The surface this binder covers is made mostly of beta strands, with a few adjoining loops, and it mixes aromatic and aliphatic side chains with charged ones. It belongs to a DUF6314 domain-containing protein from Actinomycetes, and the binder is a 66-residue minibinder. All structures and binding outcomes described here are computed predictions, with no laboratory measurement behind them.

Target sequence: MTETRTPPTDLLGEWAFQRRIDDRAGRRRGTVQGRMRLLEQPDGRVLWQEKGELRWPGSDPLPVQRTLYVVPREDDEDAWMVTFADGRDFHPWRPGEVVEHPCNADLYRGLVHPPTPGSRGWSVMWECTGPDKDYSMTTLVRPA

Starting binder sequence: MNLEELSADELIELARRSPAETAEAIRREMRRRGEDREVVFVLFPGGAPPNLKKPPDLVVVPRRRR

Predicted structure:
């Protein structure tokens, strides 16, 4: 079966998102609500930036952000790579497939669910496991 | 420490070396003053939350108008 992966350029624009966090090691559940932008850069990268507020039960909201880039690659198995703001590789851009990012003793497993026909939304799921970590994050993304 | 006595640059520097709980108080003081900059916490990979008991990774950005 041959599938065309959703390129990050299909997701350009401004989005609203809601993230649910299940912190099993810390025995708490939280949320992040905010805005997400995917913007094409002059050099062909796609800026992928979130800004929002993190809320834990009983605490004041915290302003948070995250900046990623989705970078075109000249070869081969992956046309795009997601990087951190400083350019280090995070994971390949493979919507519909589980990706992994080992980080010291922790393992992050992620999945981007691309938009389906008839839906304008998409989602991202992550799980992190490690000696002191056990998080699940589910992010629902809708047009702003 | 009396946050009201610190300059904006001093507040930012203090936030970088303080637990996230204290950095939050610093952020509120900067907002109270009408500072044109804002301290924002950086999420870990996958959007994981910062540890409130340790100094956060943070950035300073222009404060967004409503």
């Amino acid at each position: 079966m041959t599938e065309t992966r959703t390129p990050p350029t299909d997701l350009l624009g401004e989005w609203a998102f809601q993230r649910r966090i299940d912190d099993r090691a810390g025995r708490r559940r939280g949320t992040v609500q905010g805005r997400m932008r995917l913007l094409e850069q002059p050099d062909g990268r796609v800026l992928w930036q979130e800004k929002g507020e993190l809320r834990w039960p009983g605490s004041d909201p915290l302003p948070v952000q995250r900046t990623l880039y989705v970078v075109p690659r000249e070869d081969d198995e992956d046309a795009w790579m997601v990087t951190f703001a400083d350019g280090r590789d995070f994971h390949p851009w493979r919507p519909g497939e589980v990706v992994e990012h080992p980080c010291n003793a922790d393992l992050y497993r992620g999945l981007v669910h691309p938009p389906t026909p008839g839906s304008r939304g998409w989602s991202v799921m992550w799980e992190c496991t490690g000696p002191d970590k056990d998080y699940s994050m589910t992010t629902l993304v809708r047009p702003a | 420490m009396n946050l009201e006595e610190l300059s904006a640059d001093e507040l930012i520097e203090l936030a970088r070396r303080s637990p996230a709980e204290t950095a939050e108080a610093i952020r509120r003081e900067m907002r109270r003053r009408g500072e044109d900059r804002e301290v924002v916490f950086v999420l870990f990979p996958g959007g994981a939350p910062p540890n409130l008991k340790k100094p956060p990774d943070l950035v300073v950005v222009p404060r967004r108008r409503r």

Each design is made from, and compared with, the best design so far, called the parent.

D9E, in the binder's first helix, is predicted to be neutral. The substitution keeps the negative charge and lengthens the side chain by one carbon. Neither the starting design nor this one can be placed reliably on the target, so there are no contacts to compare.

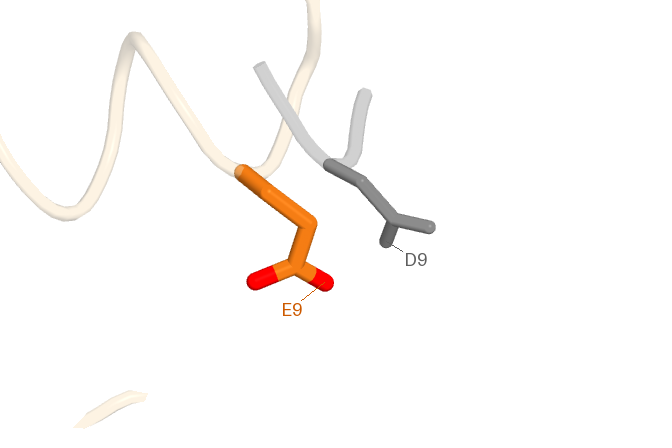
D9E, with the old side chain in gray and the new in orange; target residues, blue in close-ups, are too distant to appear here. These views use one predicted model apiece and draw its polar contacts as dashes; the discussion ignores those that don't recur across predictions.

G47E, in the binder's long loop, ranks worse and is dropped. Glutamate adds charge and restricts a flexible backbone, but with the binding mode uncertain before and after, contacts cannot explain the decline.

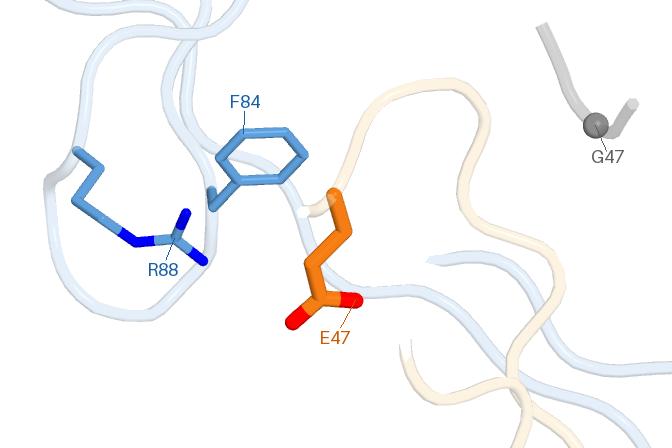
G47E with target Phe84 and Arg88, the old binder superimposed on the new pose.

K54D, further along that loop, ranks about the same as the parent and is not kept. The charge is reversed, yet the aspartate finds no consistent partner on the target.

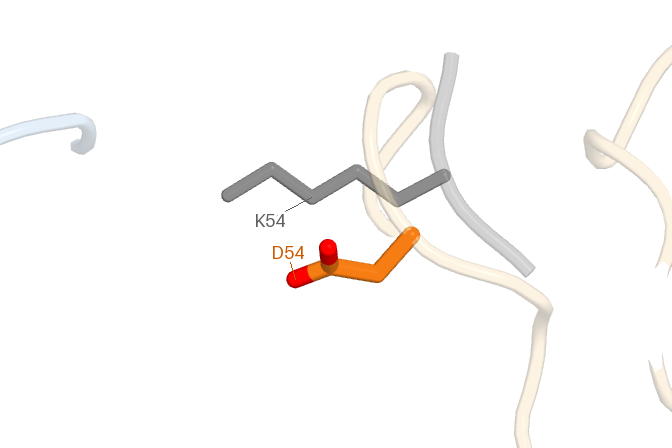
K54D, the old binder superimposed on the new pose, with no target residue near enough to draw.

With V59A, in the binder's second strand, the design is expected to be a weaker binder. Valine suits a strand better than alanine does, so the fold may suffer, though neither design docks reliably enough to show a cause.

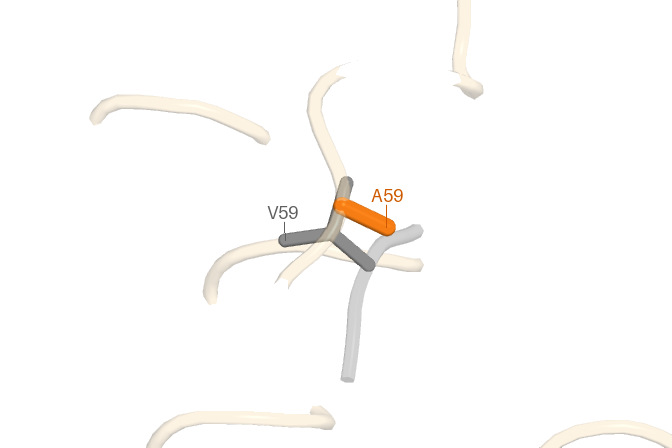
V59A, the old binder overlaid on the new pose, with no target residue in range.

P50F, in the long loop, leaves the ranking essentially unchanged. Phenylalanine offers more hydrophobic surface than proline, but the binder still has no well-defined position, and Pro50 stays.

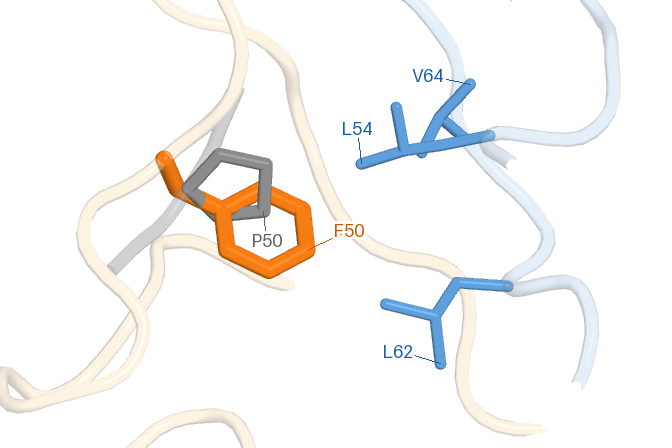
P50F with target Leu54, Leu62 and Val64.

R64A, in the binder's arginine-rich tail, is predicted to be neutral. Removing a long, positive side chain leaves the docking as uncertain as before. The starting design remains the parent.

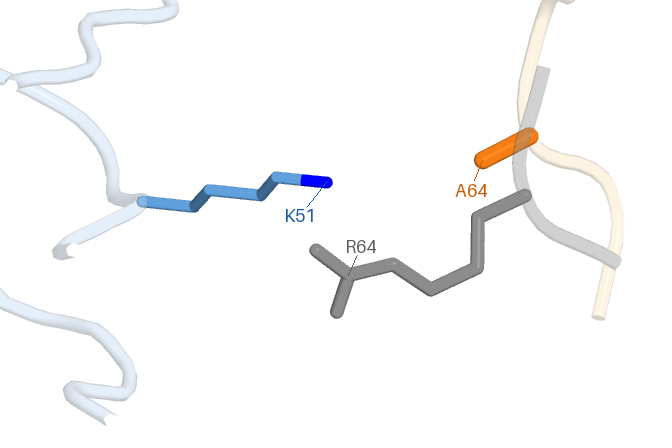
R64A with target Lys51.

G46D, in the long loop, ranks far better and becomes the parent. The glycine version has no dependable placement, whereas Asp46 sits against target Tyr108, Trp126, Tyr135 and Met137. It hydrogen-bonds to Tyr135, and its backbone bonds to target Arg66. A short polar side chain probably anchors the loop by filling space that glycine leaves empty while pairing with a polar group in this largely aromatic pocket.

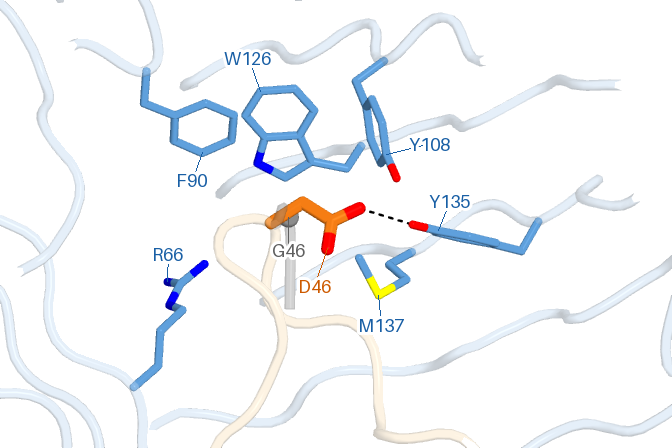
G46D with target Arg66, Phe90, Tyr108, Trp126, Tyr135 and Met137.

With P49L, in the same loop, the modelled interface deteriorates sharply. In the parent, Pro49 rests on a hydrophobic patch formed by target Ile21, Leu54 and Trp56, while the leucine design has no settled binding mode. Since leucine is also hydrophobic, the likely loss is proline's compact ring and its restraint on the backbone.

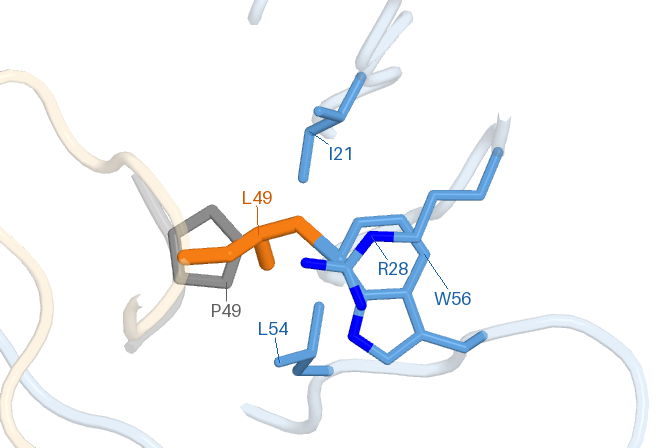
P49L with target Ile21, Arg28, Leu54 and Trp56.

F41M, in the binder's first strand, is predicted to be strongly deleterious. Phe41 lies against target Leu62, and its backbone hydrogen-bonds to that of target Pro63 and Gln65, pairing the strands. With methionine the placement becomes unreliable. Methionine could make the same backbone bonds, which suggests that the rigid ring helps hold the strand in position.

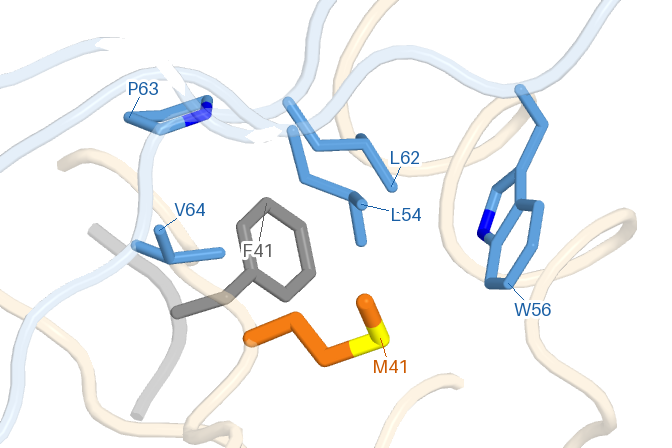
F41M with target Leu54, Trp56, Leu62, Pro63 and Val64.

V59P ranks far worse. Binder Val59 touches target Gln65 in the parent, and the proline design no longer docks convincingly. Proline lacks the amide hydrogen used in strand pairing. Together with the earlier alanine result, this suggests that valine supports the binder's second strand.

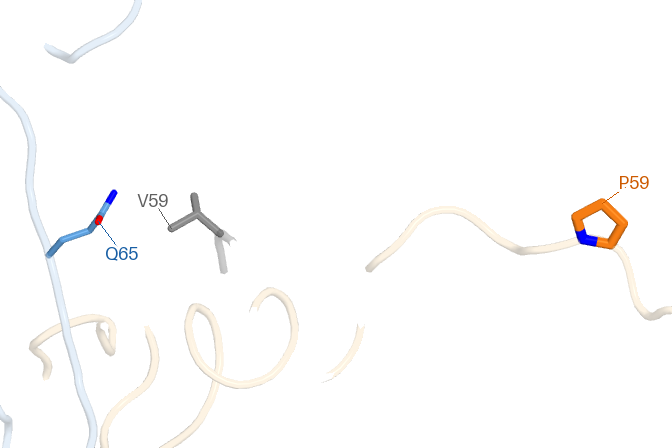
V59P with target Gln65, the variant overlaid on the earlier design's pose.

With F44K, early in the long loop, the modelled interface improves, and the substitution is carried forward. Phe44 only grazes target Arg66, so little packing is given up. Lys44 lies near target Lys133, a meeting of like charges that would ordinarily be unfavorable, so the contacts do not account for the gain.

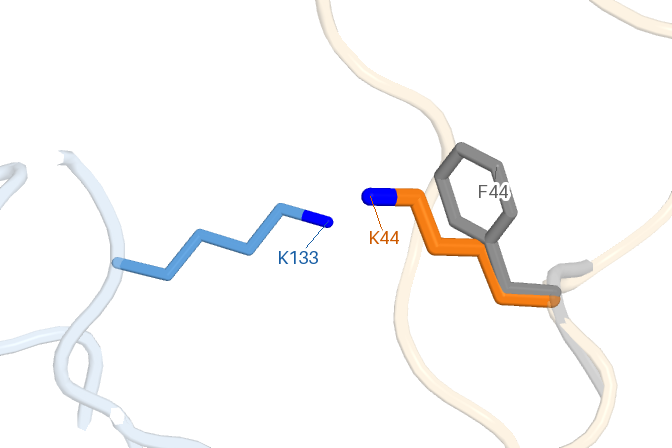
F44K with target Lys133.

L43H, just past the binder's first strand, makes the modelled interaction much weaker. Leu43 nestles against target Val64, Gln65 and Arg66 and shares a backbone hydrogen bond with Gln65. With histidine, no clear binding mode remains. A flat, polar ring is probably a poor replacement for aliphatic packing along this target strand.

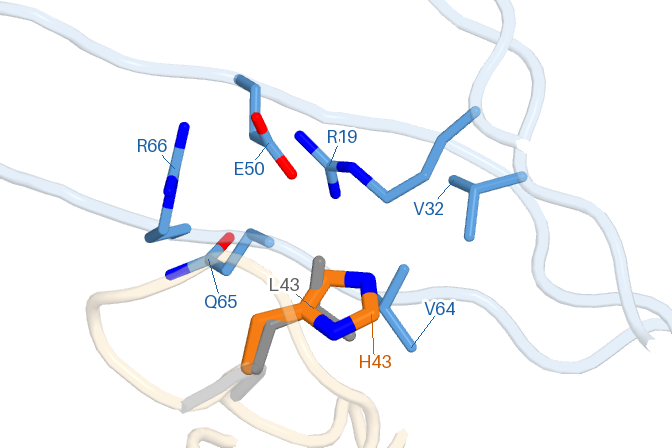
L43H with target Arg19, Val32, Glu50, Val64, Gln65 and Arg66.

The D46W design is expected to be a weaker binder. Tryptophan keeps the aspartate's packing partners and a hydrogen bond to target Tyr135, and it also reaches target Phe90. However, the backbone bond to target Arg66 disappears, and binder Lys44 is no longer close to target Lys133. The bulky ring may displace the loop, costing more than the added packing returns.

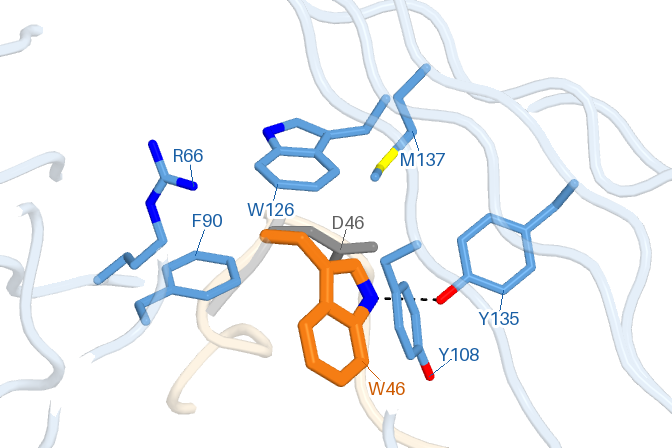
D46W with target Arg66, Phe90, Tyr108, Trp126, Tyr135 and Met137.

E24I, in the binder's second helix, is predicted to be beneficial and joins the parent. Both residues contact target Leu62, but isoleucine offers it a fully nonpolar neighbor. Binder Arg28 also gains a salt bridge to target Asp60, perhaps because Glu24, one helical turn away, no longer competes for it. Either effect may contribute.

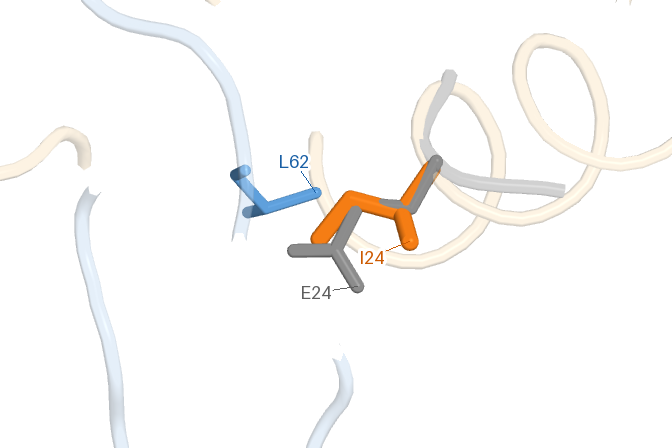
E24I with target Leu62.

D46Y ranks far worse. Tyrosine lies against target Phe90, Tyr108 and Trp126 and hydrogen-bonds to Tyr108, but it gives up the aspartate's contacts with Tyr135 and Met137 and the backbone bond to Arg66. Binder Leu43 also loses its packing against target Gln65. Both aromatic replacements thus forfeit the Arg66 bond, and tyrosine's further losses may explain its larger penalty.

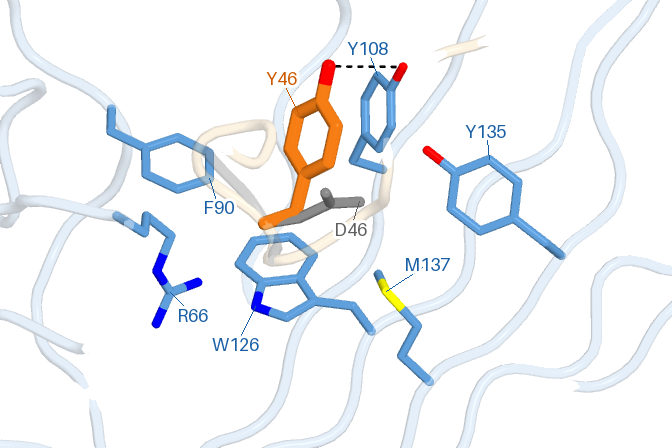
D46Y with target Arg66, Phe90, Tyr108, Trp126, Tyr135 and Met137.

With G47S, the modelled interaction gets much weaker. The backbone of binder Gly47 hydrogen-bonds to target Arg19, and the serine design cannot be positioned with confidence. Glutamate also ranks worse here, so the loop may need a conformation that favors glycine, or may lack room for a side chain.

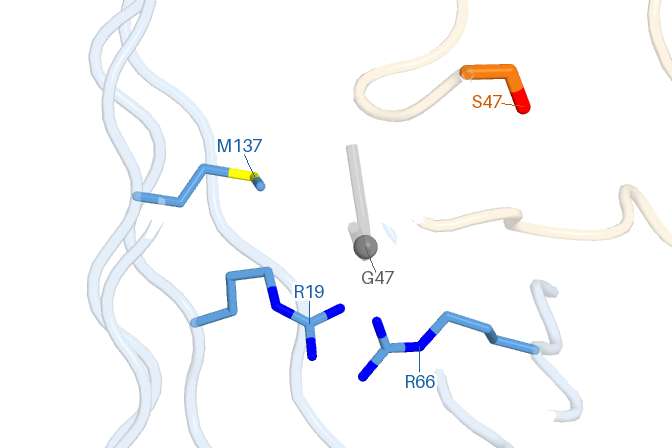
G47S with target Arg19, Arg66 and Met137, the variant overlaid on the earlier design's pose.

R27Y, in the second helix, is predicted to be neutral, and the parent stands. Arg27 leans on target Pro63, and tyrosine keeps that contact while adding target Leu62. Either the arginine's carbon chain or an aromatic ring seems adequate, and the extra contact brings no evident advantage.

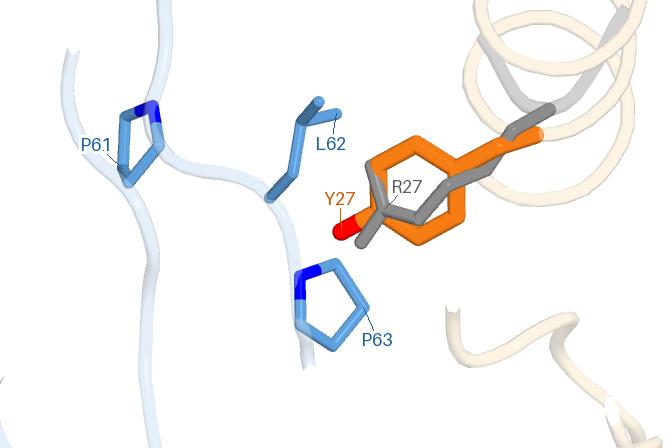
R27Y with target Pro61, Leu62 and Pro63.

With L43I, the modelled interface deteriorates greatly. Isoleucine retains contact with target Val64 and Arg66 and the backbone bond to Gln65, but it loses leucine's packing against Gln65. Binder Asp46 also loses its backbone bond to target Arg66. The two side chains are isomers, so branching next to the backbone probably shifts the loop that follows.

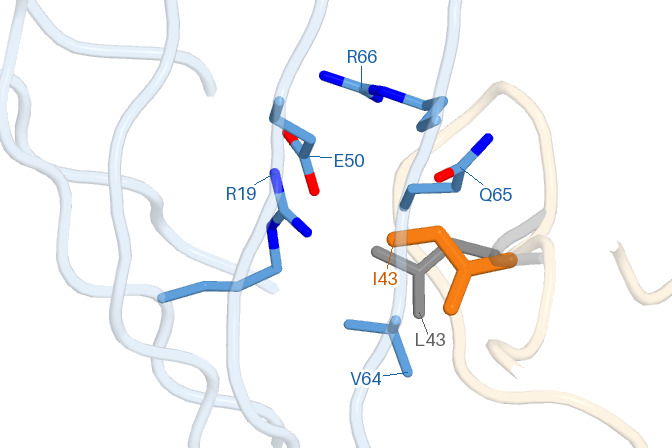
L43I with target Arg19, Glu50, Val64, Gln65 and Arg66.

The best design of the series is E24I+F44K+G46D. It ranks far better than the starting design, and its interface is predicted with confidence.

Final binder sequence: MNLEELSADELIELARRSPAETAIAIRREMRRRGEDREVVFVLKPDGAPPNLKKPPDLVVVPRRRR

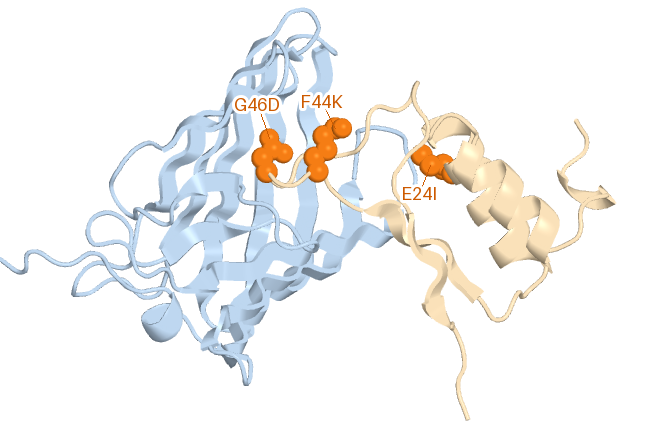
The whole final complex, with the target in pale blue, the binder in pale orange and the side chains that differ from the start as orange spheres.

For this target, the predictions favor a binder that pairs with the strand running from target Leu62 to Arg66 and then lays a precisely shaped loop across the neighboring surface. Binder Phe41 and Leu43 supply the backbone pairing, with an aromatic ring preferred at 41 and leucine's particular shape at 43. Binder Val40 and Val59 pack alongside. In the loop, the favored residues are a short, hydrogen-bonding aspartate at 46 for the aromatic pocket, glycine at 47 beside target Arg19, and proline at 49 on the hydrophobic patch. Binder Pro45, Ala48 and Leu52 add contacts, although no substitution tests them.

On the binder's second helix, the predictions favor nonpolar isoleucine at 24 against target Leu62, with binder Arg28 reaching target Asp60, while position 27 accepts arginine or tyrosine. Lysine ranks above phenylalanine at 44 for reasons that remain unclear. The changes predicted to be deleterious, and so best avoided, are large aromatics at 46, side chains at 47, leucine at 49, alanine or proline at 59, histidine at 43, and even the conservative-looking F41M and L43I.